The starting design is a nanobody modelled against a helical face of bacterial ribosome hibernation promoting factor.

Target sequence: MNIQITSRKFKAKDSLKDYIYAEVGALDRLNDGINDIEVILSFENLKDSTKIAEIILPIPGKVLTAKENSDDFKKSVSAAVTKIEKQLSKIKTKVVDGKRSDRVERAAVSEEPPVVSPEEEEEEE

Starting nanobody: QVQLVESGGGLVQAEGSLRLSCLVSGDTFSSASMGWYRQAPGKQREFVARIGPLGNLDYADSVRGRFTISKDNSKKTLYLQMGSLQPEDTAVYYCRLNQRKTYWGQGTQVTVSS

The two are predicted to dock like this:
């Protein structure tokens, strides 16, 4: 399973990336058709500290998405994961077919060049 | 490099209890998602329980209320306390650590006799 993390107009801290890998990577417990997951991190409004996490999860026959915001990226990621979990639970009973191939699941870490926001700053507006 | 070593399996009577341990070598323990999976003969590996890096817990419906996952960061050890065991819980139990990579242990056998 490959996880791609994209941070728009900022550079995500390693602790945030580690959290995303740990929590998003656990989604495969719910569906054996998960191969690739995209996580998009962004923010809005300097005053409201809106930190946005979007998860895009293609599975056979459909694409599941969740987008959540809060004052903290980890909270937004957790909320988006929960929403994806609910969507996955509505799909037919999962079957774990032993696809634990020891493959390296190292996601390509893709960061948009942060222009003025070196961390999780919300003032980048 | 991360290595996982399970222990605590064995033979137990129905309604009995066992505690599984998973010792983790390496530096990723506290920031990882950790969990237990199991595989009965002729069946696919299935999820049992998970503890996330912030202590968030998930259980398979078949074990909720009977099994408790926990960890000790100072000992780098993941635990699974299994209670009210039934013959259908018979399987090889695998420890899993997930962070940037997924790591699996070699498994420990649990056999529940009626």
């Amino acid at each position: 399973m490959n996880i791609q993390i994209t941070s728009r107009k900022f550079k995500a801290k390693d602790s945030l990336k580690d959290y995303i890998y740990a929590e998003v990577g656990a989604l495969d417990r719910l569906n054996d058709g998960i191969n690739d997951i995209e996580v998009i991190l962004s923010f809005e409004n300097l005053k409201d500290s809106t930190k946005i996490a979007e998860i895009i999860l293609p599975i056979p026959g459909k694409v599941l998405t969740a987008k959540e915001n809060s004052d903290d990226f980890k909270k937004s990621v957790s909320a988006a994961v929960t929403k994806i979990e609910k969507q996955l639970s509505k799909i037919k009973t999962k079957v774990v077919d032993g696809k634990r191939s020891d493959r390296v699941e190292r996601a390509a870490v893709s960061e948009e060049p942060p222009v003025v926001s070196p961390e999780e700053e919300e003032e980048e507006e | 490099q991360v290595q996982l070593v399970e222990s605590g399996g064995g033979l137990v009577q129905a309604e009995g209890s066992l505690r599984l341990s998973c010792l983790v070598s390496g530096d990723t323990f506290s920031s990882a998602s950790m969990g237990w999976y199991r595989q009965a003969p002729g069946k696919q590996r299935e999820f049992v329980a998970r503890i996330g890096p912030l202590g968030n817990l998930d259980y398979a419906d078949s074990v909720r209320g009977r099994f408790t996952i926990s960890k000790d960061n100072s000992k780098k050890t993941l635990y699974l306390q299994m209670g009210s065991l039934q013959p259908e819980d018979t399987a090889v139990y695998y420890c899993r650590l997930n962070q940037r990579k997924t790591y699996w242990g070699q498994g420990t056998q649990v056999t529940v006799s009626s």

Residues are numbered sequentially along each chain, not by an antibody scheme. In CDR2, P53 and L54 rest on target Y19, R50 and N56 engage target E23, and D58 pairs with target R29, which also meets framework F47. In CDR3, R96 forms a salt bridge with target D28, while N98 and R100 lie against target G25 and Y21, respectively. All structures and binding outcomes here are computed predictions, not measurements. Each candidate is built from and compared with the reference, the best design so far.

T102Q is predicted to be beneficial and becomes the reference. The CDR3 threonine has no lasting contact, whereas the longer glutamine reaches target M1. That reach plausibly outweighs the hydrogen bond from N98 to the backbone of target Y21, lost as the pose shifts.

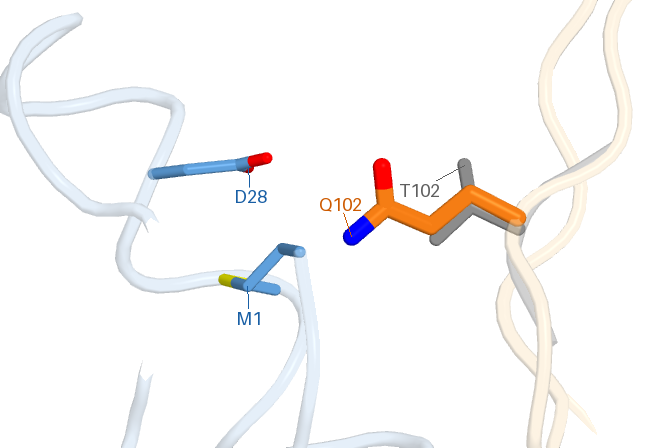
T102Q near target M1 and D28, with the old side chain gray, the new one orange and target residues blue. Throughout, dashed lines are the polar contacts of just the one model drawn; the description keeps to bonds found in a majority of the models.

D58Y/R96S ranks far below the reference, with no reliable binding geometry. The edits remove the charges that pair with target R29 and D28. Losing both salt bridges is a likely cause, although their shares cannot be separated.

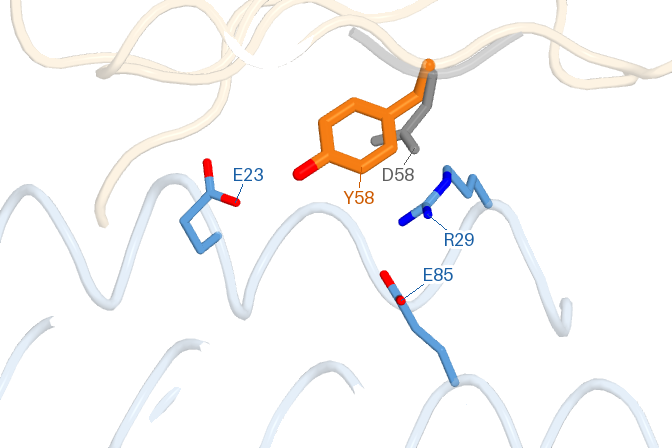
D58Y, overlaid on the earlier pose, with target E23, R29 and E85.

G52L/P53R/N98R is computed to be strongly unfavorable, and its placement is uncertain. In the reference, G52 grazes target E23, P53 lies on target Y19 and A22, and N98 bonds to the backbone of target G25. Three larger side chains may not fit so close to the helix.

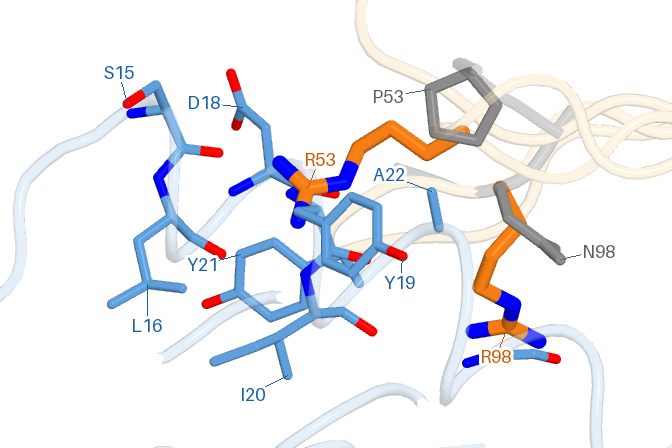
N98R and P53R on the earlier pose, with target residues including Y19, Y21, A22 and G25.

S31R/D58M scores far below the reference and yields no dependable pose. A long cation replaces a CDR1 serine that skims target D18 and A22, while methionine gives up the salt bridge to target R29. Either edit could be responsible.

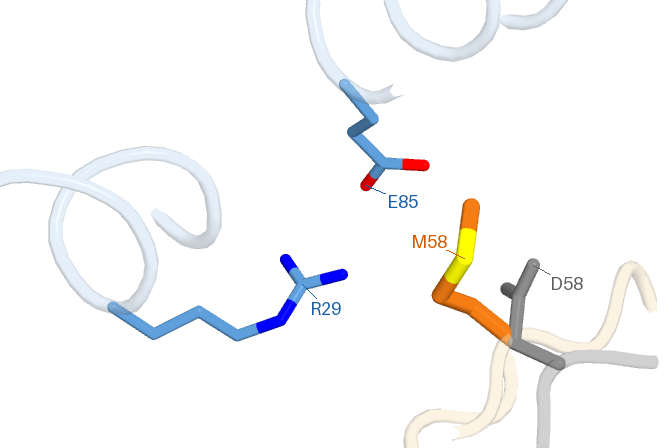
D58M with target R29 and E85.

With G52P/N56T, predicted affinity is much lower and the docking is unresolved. Both CDR2 positions face target E23. Proline may distort the backbone at the glycine, and threonine may be too short to keep the asparagine's hydrogen bond.

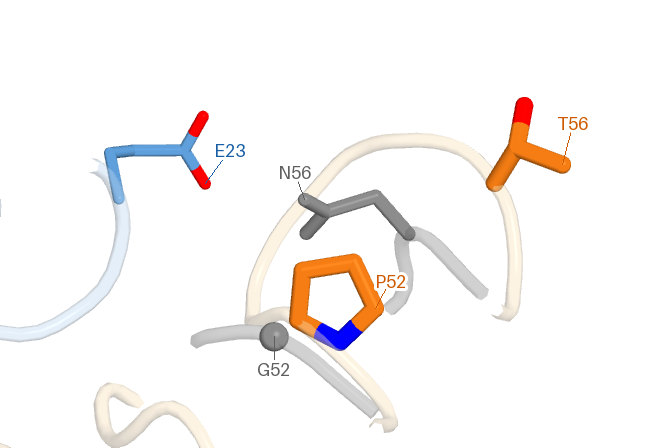
G52P and N56T with target E23.

L54S/N56T ranks lower. In a shifted pose, serine only brushes target Y19, where leucine offers a nonpolar surface for the ring, and T56 loses hold of target E23. The cost probably reflects one or both of these weakened CDR2 contacts.

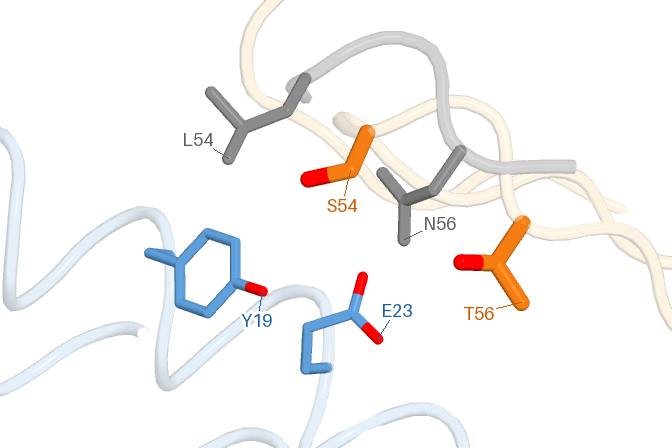
L54S and N56T with target Y19 and E23.

S31I/A32V/D58N is computed to be favorable, and all three edits are carried forward. Isoleucine turns a glancing contact into packing against target S15, D18 and Y19, while position 32 still only skims target A22. N58 stays against target R29 without the salt bridge, so that charge pair is dispensable here. As the pose adjusts, R50 bonds to the backbone of target A22 and P53 meets target E23. The isoleucine is an attractive explanation, but its effect is not isolated.

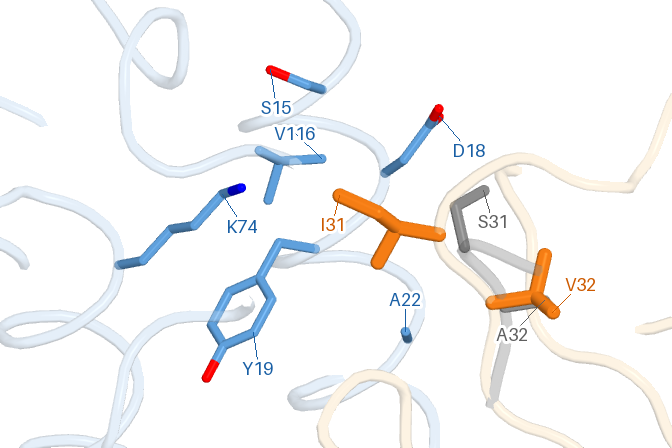
S31I and A32V, with the old binder overlaid on the new pose, near target S15, D18, Y19 and A22.

N98D is predicted to be deleterious. Asparagine sits on target G25 and hydrogen-bonds to its backbone, whereas aspartate only hovers over target Y21, A22, G25 and A26. A carboxylate cannot donate a hydrogen bond, which may explain the looser fit. R96 and Q102 pick up bonds to the target G25 backbone, but Q102 loses its bond to target M1.

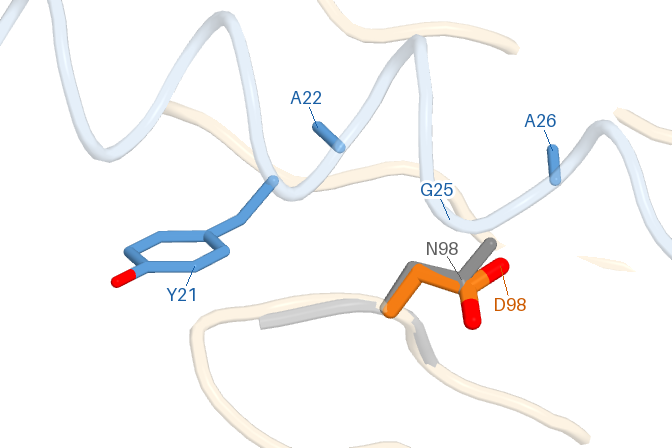
N98D with target Y21, A22, G25 and A26.

I31S/Q102Y scores below the reference. Restoring serine surrenders the packing on target S15, D18 and Y19. Tyrosine trades the glutamine's packing and backbone bond at target M1 for similar contacts at target G25, and binder Q44 meets target R100. These new contacts apparently fail to repay the losses.

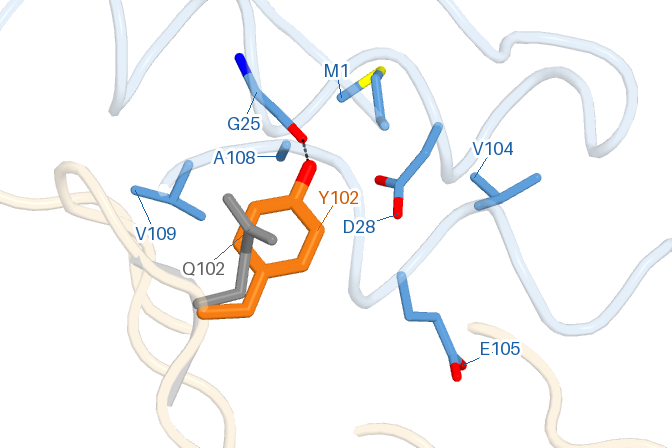
Q102Y with nearby target residues, including M1, G25 and D28.

S30T is predicted to be neutral and is not retained. Neither side chain at this CDR1 position keeps contact with the target, so the added methyl has little to act on. The pose moves and N98 loses its packing on target G25, without an evident penalty.

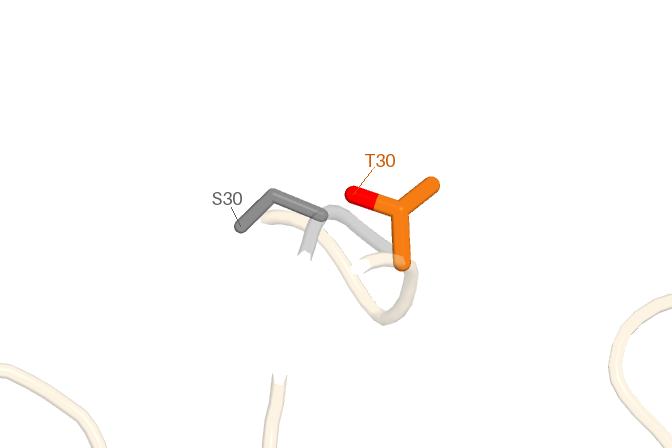
S30T, with no target residue close enough to be drawn.

N56G/Q102S ranks much lower. Shortening both side chains removes the hydrogen bond to target E23 and the hold on target M1, and neither replacement finds a partner in the shifted pose. The result suggests that reach matters at one or both sites.

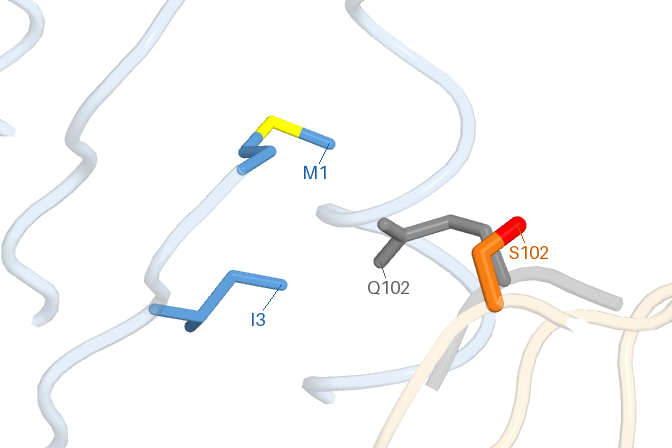
Q102S with target M1 and I3.

S33G scores above the reference and replaces it. The CDR1 serine presses on target A22, which glycine only grazes. Removing the side chain may let the nanobody settle differently on the helix: R50 now lies against target R29, and R96 bonds to the backbone of target G25. The gain comes despite I31 leaving target S15 and N98 losing its own bond to target G25.

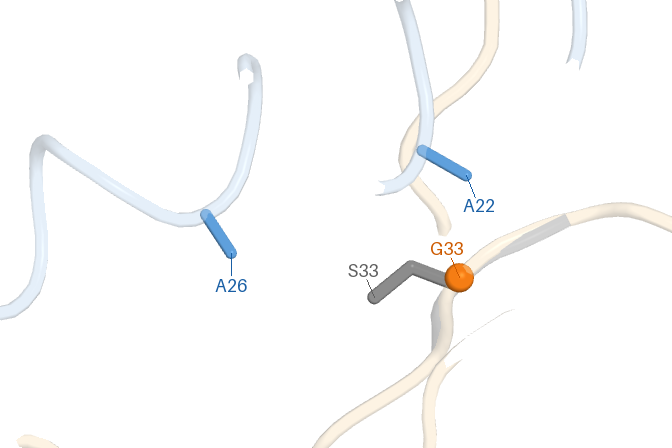
S33G with target A22 and A26.

For N98M, predicted affinity is far lower. The side chain moves from target G25 to A26, R50 loses its packing on target R29, and Q102 lets go of target M1 altogether. Together with the aspartate result, this suggests that the site suits a compact, neutral amide, with methionine displacing the wider interface.

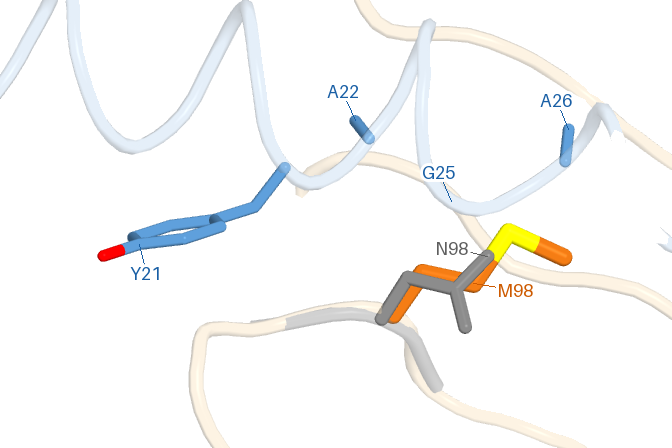
N98M with target Y21, A22, G25 and A26.

G33L/G52K/N56F is predicted to be strongly deleterious, leaving no credible pose. Large side chains replace the glycines beside target A22 and E23, and phenylalanine cannot make the N56 hydrogen bond. Crowding is plausible, and any attraction between lysine and target E23 does not rescue the combination.

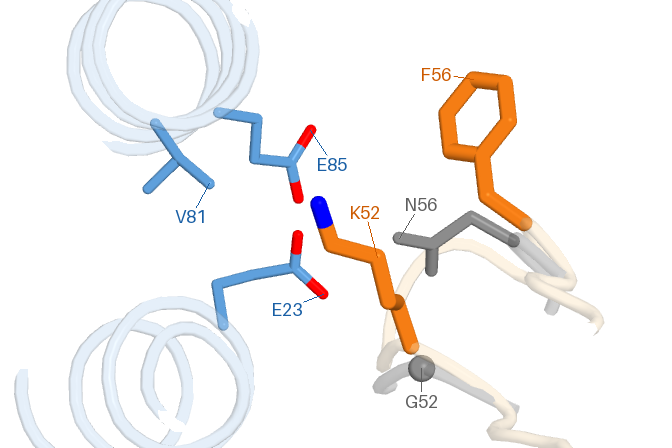
G52K and N56F on the earlier pose, with target E23, V81 and E85.

G52E/L54F/R100N falls far down the ranking and cannot be placed with confidence. It puts an acid beside target E23, enlarges the residue on target Y19 and shortens the one on target Y21. Repulsion or disturbed packing could each contribute.

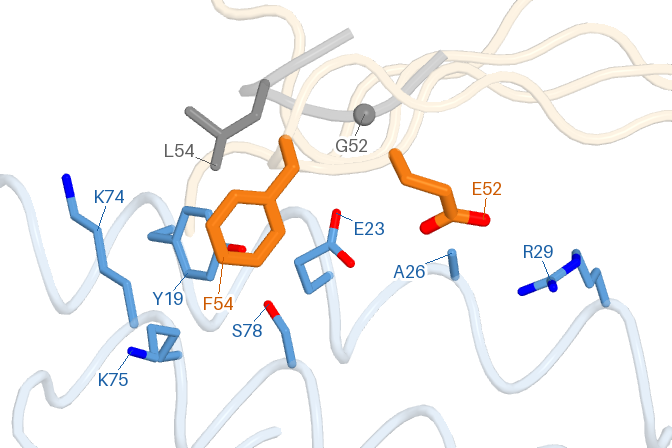
L54F and G52E on the earlier pose, with target residues including Y19, E23 and A26.

T28I/F29S ranks higher and becomes the reference. Neither original CDR1 residue makes a steady contact, nor does the new isoleucine, but S29 hydrogen-bonds to target D18. In the shifted pose, I31 regains packing on target S15 and Y19. A better-seated loop is a reasonable inference, though neither edit is tested alone.

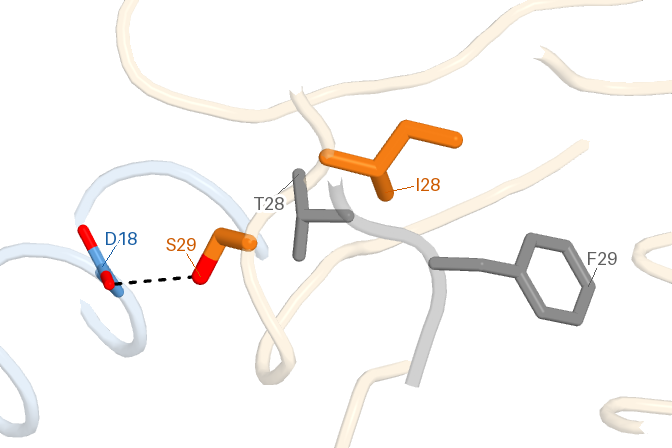
F29S and T28I with target D18.

This candidate is the best overall. It carries T28I/F29S/S31I/A32V/S33G/D58N/T102Q, ranks far above the start and has a confidently predicted interface.

Final nanobody: QVQLVESGGGLVQAEGSLRLSCLVSGDISSIVGMGWYRQAPGKQREFVARIGPLGNLNYADSVRGRFTISKDNSKKTLYLQMGSLQPEDTAVYYCRLNQRKQYWGQGTQVTVSS

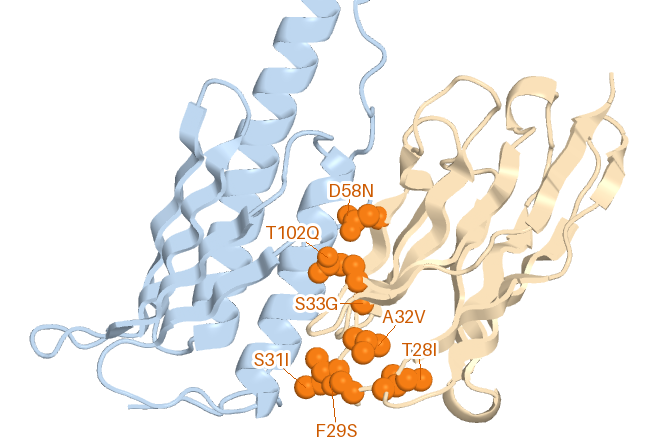
The final complex, with the target pale blue, the binder pale orange and side chains that differ from the start as orange spheres.

The predictions favor a binder that lies close along the target helix from S15 to R29. Nonpolar I31, P53 and L54 cover the region around target Y19, and the binder's R100 rests on target Y21. The target's acids take polar partners: S29 for D18, R50 and N56 for E23, and R96 for D28. Framework Y37 and F47 flank target R29, which does not require an acid at binder position 58. The single edits give the clearest guidance, favoring glycine at binder position 33, asparagine at 98 and a glutamine at 102 that reaches target M1.

The predictions disfavor aspartate or methionine at binder position 98. Every candidate that replaces G52 or N56 also ranks lower, as do those that put bulk at 33 or alter P53, L54, R96 or R100, although these warnings rest on combined edits. The favored design keeps side chains small where the chains approach most closely, and uses longer ones where they can reach a complementary partner.